# Fitting a minibinder to a phage gp6-like head-tail connector protein

The surface covered by this binder consisted of a helix bearing both acidic and hydrophobic side chains, the aspartate-rich loop after it, and a second loop of mixed charge. It belongs to the phage gp6-like head-tail connector protein of Candidatus Falkowbacteria bacterium.

Target sequence: MGTYISQSDVENVFGEDNVLVWSDLDASDSVDATRIATGIATAEEDVENRFRDGDYAIPFSSALSTIKDWCAKLAGLWLYECRPKRDSDTDDEYYAKMREQVDVDIDAYTSGQRRLNLTRADSGSPRAPVVV

The 68-residue starting binder: SELEEMYEALLKIIEGMPSEEGLKFLRDVRYDFAEYLQHNVKNREERRRRFREFRKIYKELRRILLQR

The binder met this surface with its second and third helices. Every structure and outcome here reflects a computed view of the interface, not a laboratory measurement. Each variant was built on the incumbent, the best design so far. Changed residues are the binder's, and the partners they touched are the target's.

## Arg27Asp, Glu35Pro and Arg55Gln

In helix 2, Arg27 lay against target Pro84, and Glu35 against Asn18, Asp91 and Tyr95. In helix 3, Arg55 formed a salt bridge with Asp29. The variant was predicted to perform far worse than the incumbent. No reliable pose emerged. Proline may have disrupted the helix, but any of the changes could have contributed.

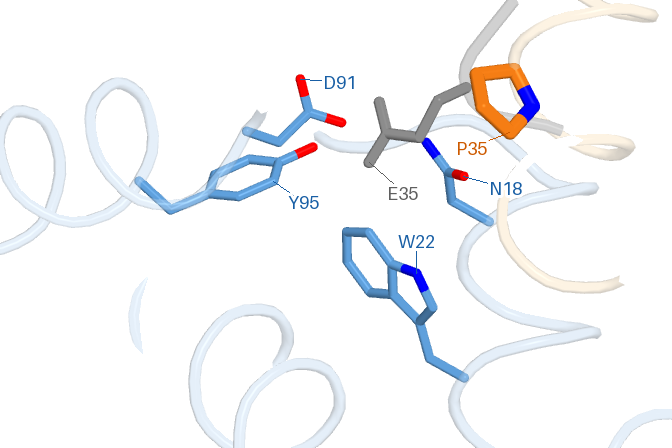
Glu35Pro near target Asn18, Trp22, Asp91 and Tyr95, with the old side chain gray, the new one orange and target residues blue. Only one of the repeated predictions is pictured each time, with dashes for its possible hydrogen bonds; the text goes by what most predictions agree on, which may be fewer bonds.

## Tyr31Asp, Glu35Ala and Leu37Met

Tyr31, in helix 2, nestled among target Val21, Trp22, Arg83 and Arg86, Glu35 reached Tyr95, and Leu37 grazed Asp17. Together, the changes severely impaired modelled binding. Asp31 kept Val21 and paired with Arg83, while Ala35 and Met37 contributed little contact. The new salt bridge probably could not repay the lost packing.

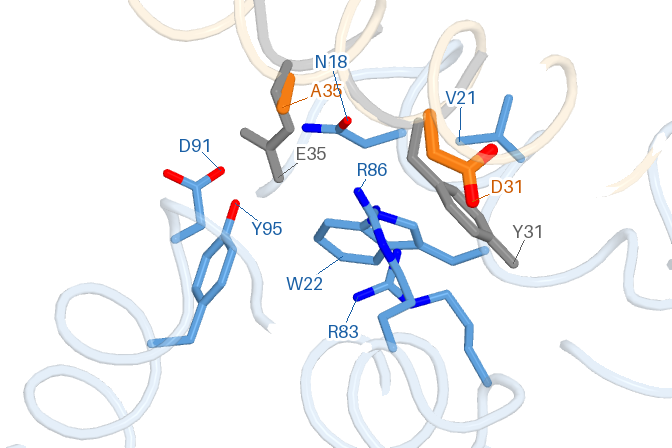
Tyr31Asp and Glu35Ala near target Val21, Trp22, Arg83 and Asp91.

## Arg62Ala

Arg62, late in helix 3, hydrogen-bonded to the backbone of target Ala27. The alanine variant was expected to bind less avidly than the incumbent. Ala62 held no lasting contact, and binder Tyr58 also lost its bond to Ala27, suggesting that arginine helped secure this loop.

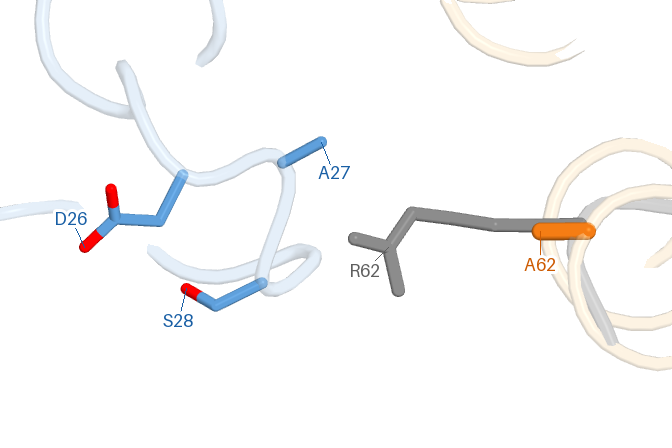
Arg62Ala beside target Asp26, Ala27 and Ser28.

## Ala34Leu, Arg52Lys and Lys59Arg

Ala34, in helix 2, touched target Asp17 and Asn18. In helix 3, Arg52 had no steady partner and Lys59 rested on Asp29. The variant was predicted to bind more tightly and became the incumbent, carrying all three changes forward. Leu34 additionally reached Val21, Arg59 gained a salt bridge with Asp29, and Lys52 remained unengaged. Fuller packing and better charge pairing were both plausible causes, though neither was isolated.

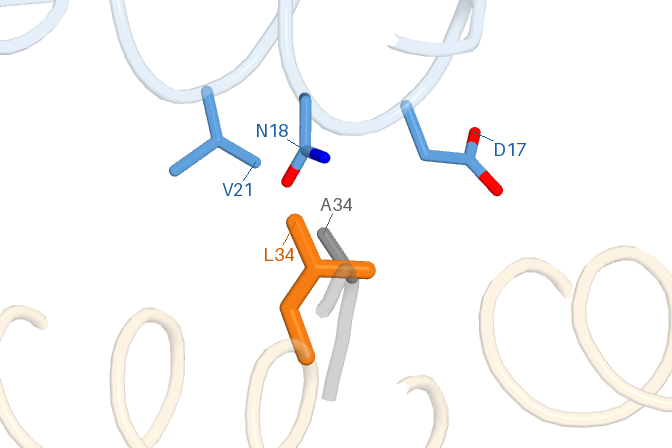
Ala34Leu beside target Asp17, Asn18 and Val21.

## Arg27Glu, Tyr31Ala and Glu35Ala

Arg27 now touched target Ala27, Tyr31 lay against Val21, Arg83 and Arg86, and Glu35 bonded to Arg86 and Thr90. With these changes, computed recognition deteriorated. Glu27 still engaged the loop at Leu25 and Ala27, but both alanines only skimmed the target. Losing the bulk of Tyr31 was a likely cost.

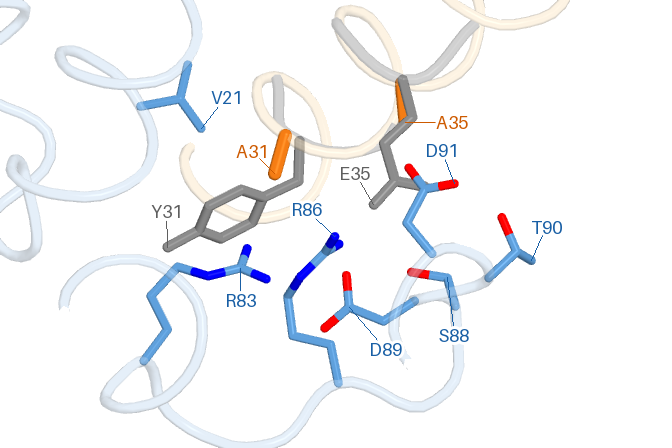
Glu35Ala and Tyr31Ala near target Val21, Arg83, Arg86 and Asp91.

## Arg62His

Arg62 bonded to the backbone of target Ala27 and leaned on Ser28. The histidine variant performed worse than the incumbent in the prediction. His62 kept the bond but lay against Ala27 instead of Ser28, so arginine's reach or charge apparently mattered too.

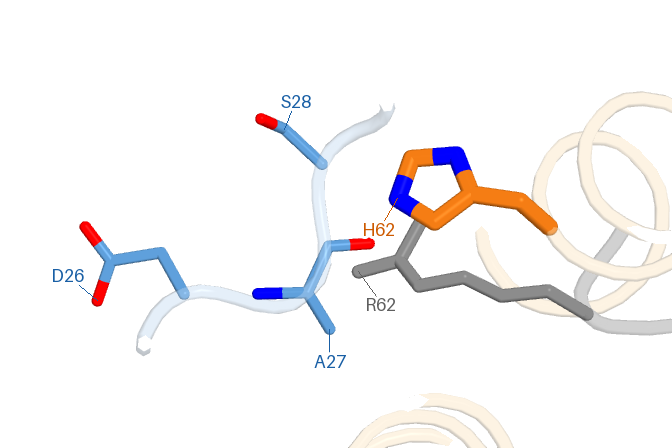
Arg62His beside target Asp26, Ala27 and Ser28.

## Arg55Gln

Arg55 lay along target Leu20 and paired with Asp29. On its own, this change sharply weakened predicted binding. Gln55 merely brushed Leu20, and binder Tyr58 lost contact with Asp29. The shorter, neutral side chain could not form the salt bridge, which was probably an anchor.

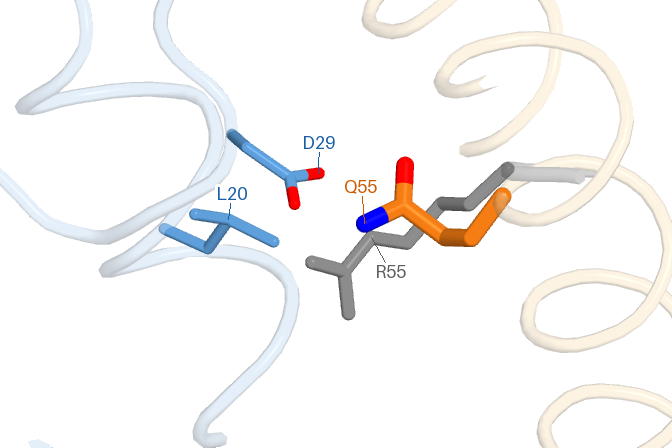
Arg55Gln with target Leu20 and Asp29.

## Arg30Met, Tyr31Ala and Glu35Arg

Along helix 2, Arg30 paired with target Asp24, Tyr31 covered Val21, Arg83 and Arg86, and Glu35 paired with Arg86. The variant was expected to bind less avidly. Arg35 found Asp89 but sat near the like-charged Arg86, Met30 touched only Val21, and Ala31 scarcely reached it. The losses at positions 30 and 31 may have outweighed the new pairing.

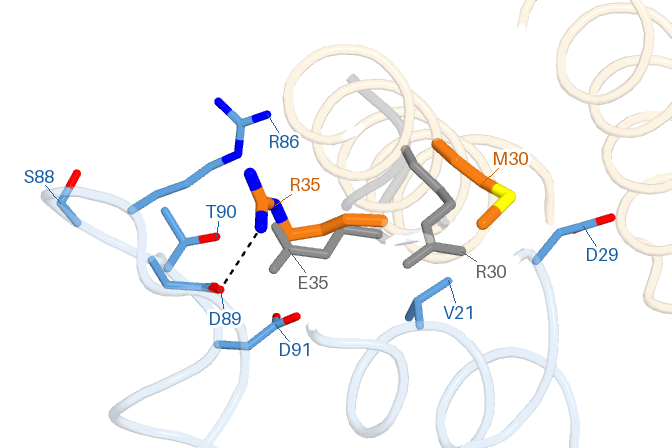
Glu35Arg and Arg30Met near target Val21, Arg86 and Asp89.

## Glu35Gln

Glu35 bonded to target Arg86 and Thr90, but its negative charge sat close to Asp89 and Asp91. The variant came out tighter in the prediction and became the incumbent. Gln35 only grazed the stretch from Ser88 to Asp91, while binder Arg27 gained contacts with Leu25. Relief from repulsion was apparently worth more than the surrendered bonds.

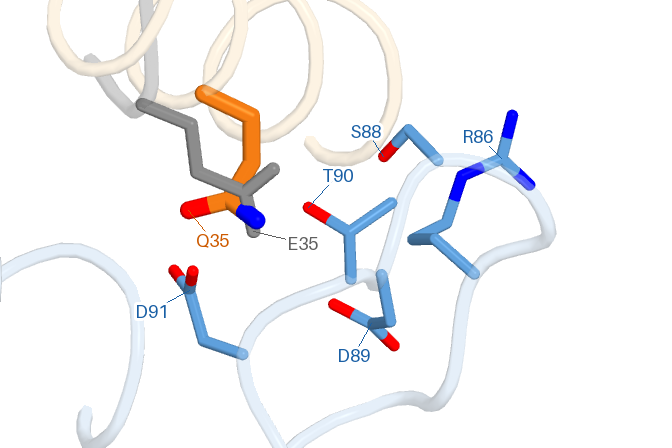
Glu35Gln near target Arg86, Asp89, Thr90 and Asp91.

## Phe51Lys

Phe51, in helix 3, rested against target Asp17. With lysine there, predicted recognition deteriorated greatly. No dependable pose remained to explain why. Although lysine might seem a natural partner for aspartate, the ring may have supplied packing that supported the interface or the binder's own fold.

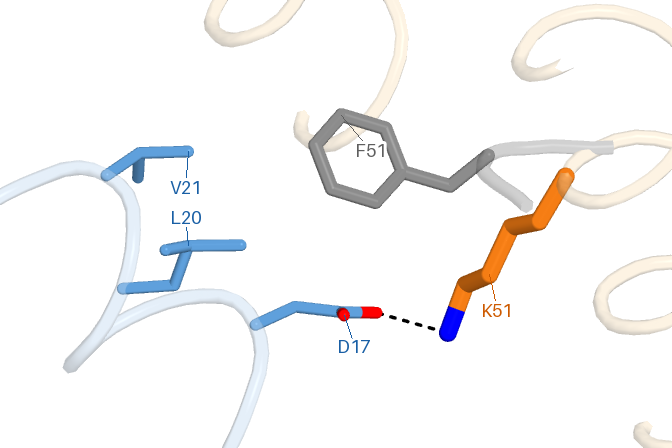
Phe51Lys near target Asp17, Leu20 and Val21.

## Arg27Ser

Arg27 touched target Leu25, Ala27 and Pro84 and bonded to the Leu25 backbone. The serine variant was predicted to perform worse than the incumbent. Ser27 hardly reached the target, and binder Arg30 and Tyr58 lost their bonds to Ser28. Serine was probably too short to steady the loop.

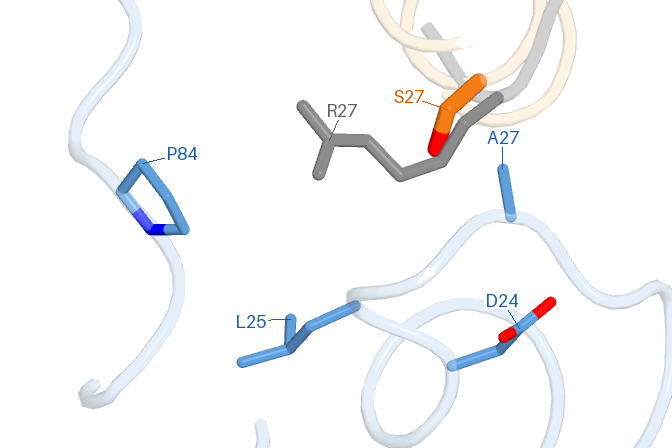
Arg27Ser near target Asp24, Leu25, Ala27 and Pro84.

## Tyr31Leu

Tyr31 sat against target Val21, Trp22 and Arg86 and hydrogen-bonded to Arg83 and Asp89. Swapping in leucine left modelled binding essentially unaltered. Leu31 fitted against Val21, Arg83, Pro84 and Arg86 without those bonds, suggesting that hydrophobic bulk was the main requirement.

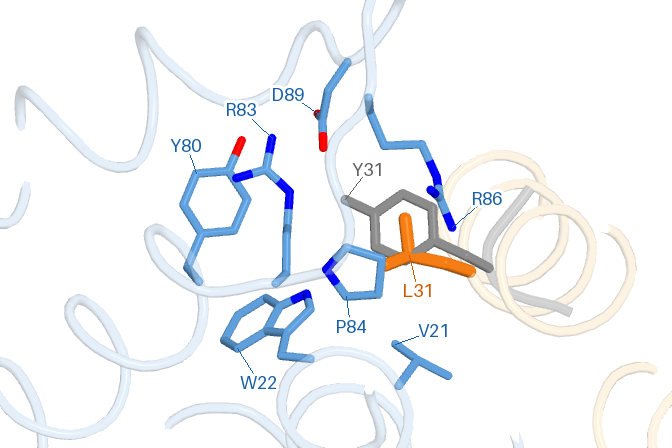
Tyr31Leu among target Val21, Trp22, Arg83, Pro84 and Arg86.

## Arg30Tyr, His39Phe and Phe51Val

Arg30 engaged target Val21, Asp24 and Ser28, His39 in helix 2 bonded to Asp91, and Phe51 touched Asp17. The variant was expected to bind far less avidly. It could not be placed reliably. Removing polar bonds while shrinking Phe51 plausibly hurt, but the effects could not be separated.

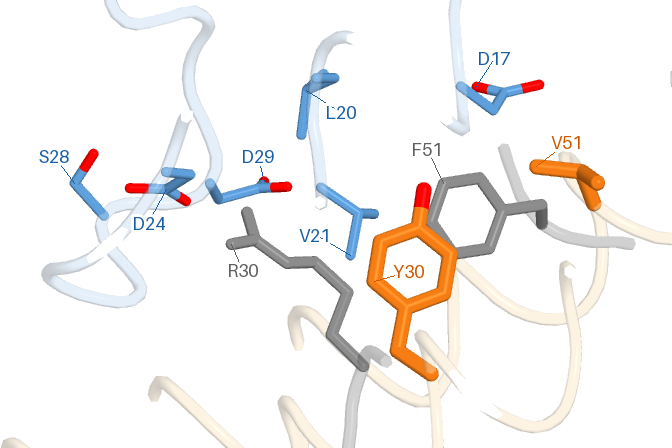
Arg30Tyr and Phe51Val near target Asp17, Val21, Asp24 and Ser28.

## Arg30Lys

Arg30 lay on target Val21, paired with Asp24 and bonded to the Ser28 backbone. The prediction for lysine was a much looser complex. Lys30 kept Val21 and paired with both Asp24 and Asp29, but the backbone bond vanished, as did binder Asp28's salt bridge with target Arg86. Arginine's branched tip seemingly offered a bonding geometry that charge alone could not replace.

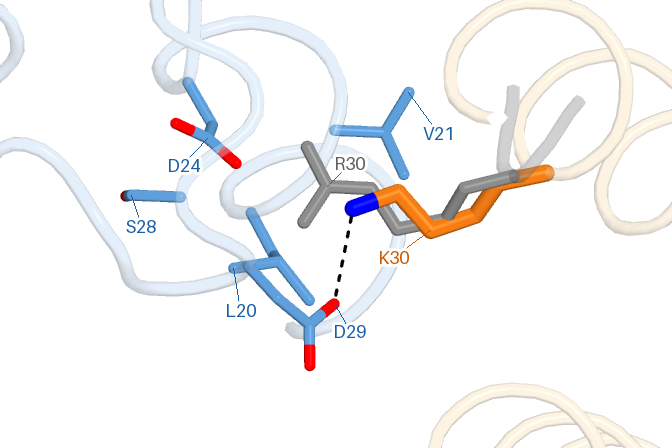
Arg30Lys near target Val21, Asp24, Ser28 and Asp29.

## Tyr31Phe, Arg55His and Arg59Tyr

Tyr31 bonded to target Arg83 and Asp89, while Arg55 and Arg59 both paired with Asp29. Computed recognition deteriorated steeply. Phe31 retained much of the packing, His55 only brushed Leu20, and Tyr59 bonded to the Asp29 backbone. Since leucine had been tolerated at position 31, the lost salt bridges were the likelier cause.

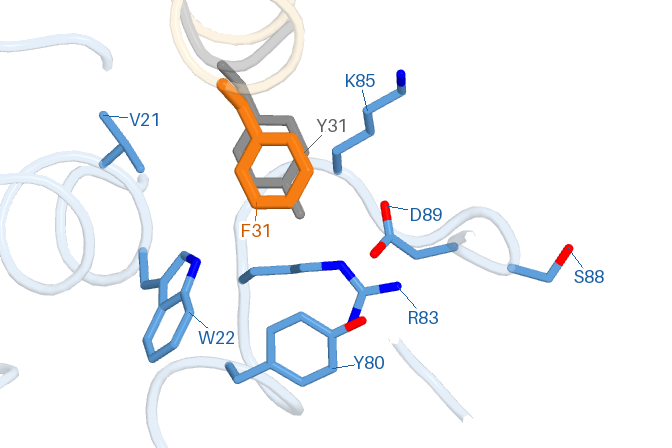
Tyr31Phe among target Val21, Trp22, Arg83, Lys85 and Asp89.

## Asp32Arg

Asp32, in helix 2, paired with target Arg86 and bonded to Ser88. The variant was predicted to perform on par with the incumbent and was not kept. Arg32 found no steady partner, while binder Gln35 gained a bond to Asp89. The original contacts were perhaps dispensable, or offset elsewhere.

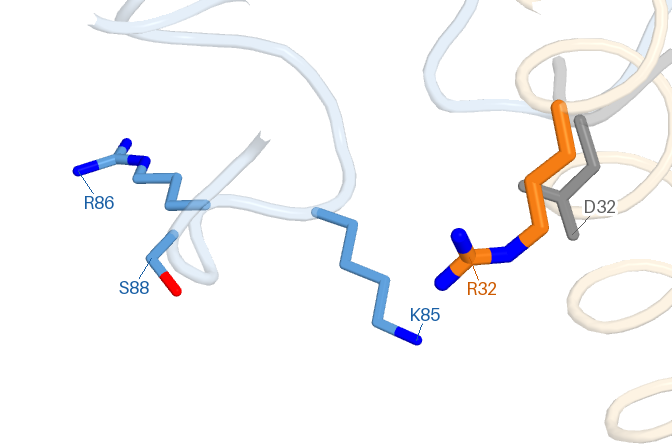
Asp32Arg near target Lys85, Arg86 and Ser88.

## Arg48Lys

Arg48, in helix 3, only skimmed target Glu16 and Asp17. The change did not appreciably alter modelled binding, and the incumbent stayed. Lys48 made no lasting contact, consistent with a peripheral position.

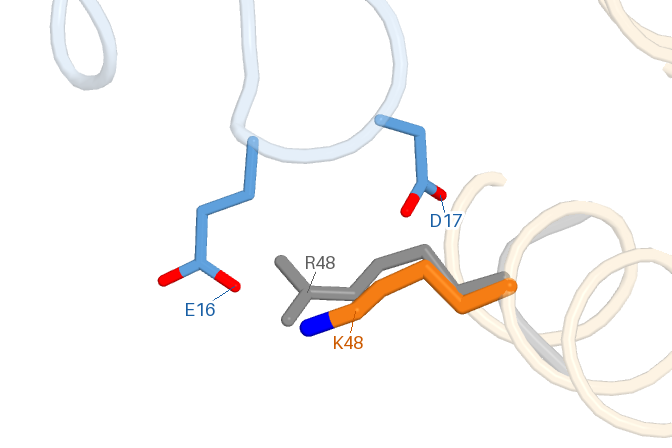
Arg48Lys near target Glu16 and Asp17.

## Asp32Glu, Arg55Glu and Arg62Lys

Asp32 engaged target Arg86 and Ser88, Arg55 held Leu20 and Asp29, and Arg62 met Ala27 and Ser28. The variant was expected to bind far less avidly. No trustworthy pose was found. Repulsion between Glu55 and target Asp29 would fit the earlier losses at position 55, though the other changes may have contributed.

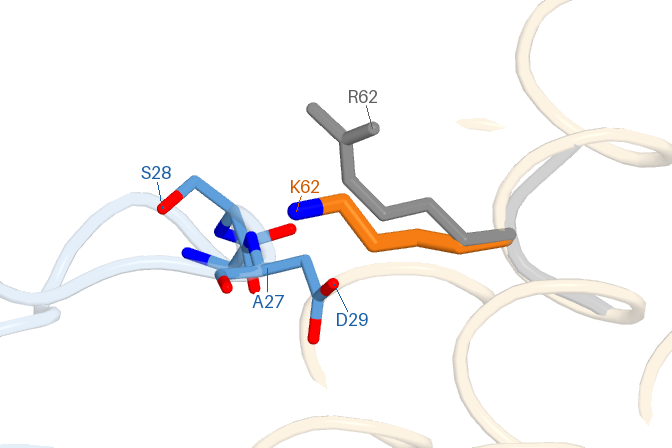
Arg62Lys near target Ala27, Ser28 and Asp29, with the variant laid onto the earlier design's pose.

## The final design

The best design carried Ala34Leu, Glu35Gln, Arg52Lys and Lys59Arg. It was predicted to bind far better than the start, with a confidently modelled interface.

Final sequence: SELEEMYEALLKIIEGMPSEEGLKFLRDVRYDFLQYLQHNVKNREERRRRFKEFRKIYRELRRILLQR

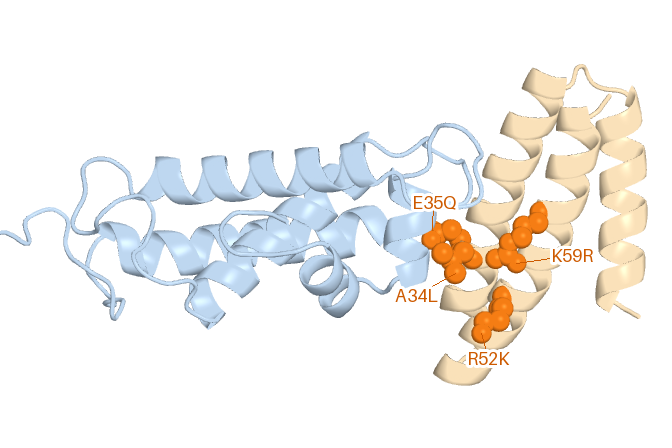
The final complex, with the target pale blue, the binder pale orange and side chains that differ from the start as orange spheres.

## What this target wants from a binder

The predictions favored arginines around the target loop from Asp24 to Asp29. Binder Arg30 and Arg55 mattered most, each combining a salt bridge, a backbone bond and packing. Arg27 and Arg62 added backbone bonds, and Arg59, never tested alone, shared Asp29. Even lysine at 30 or histidine at 62 was a poor substitute.

Against the target helix from Asp17 to Trp22, the predictions favored hydrophobic bulk: tyrosine or leucine at binder position 31, phenylalanine at 51 and possibly leucine at 34. Near target Asp89 and Asp91, they preferred neutral glutamine to glutamate at 35, while positions 32 and 48 each tolerated a change. They argued against shortening the loop-binding arginines, removing the positive charge at 55 or placing lysine at 51, and, less directly, against a small or acidic residue at 31 or proline within helix 2.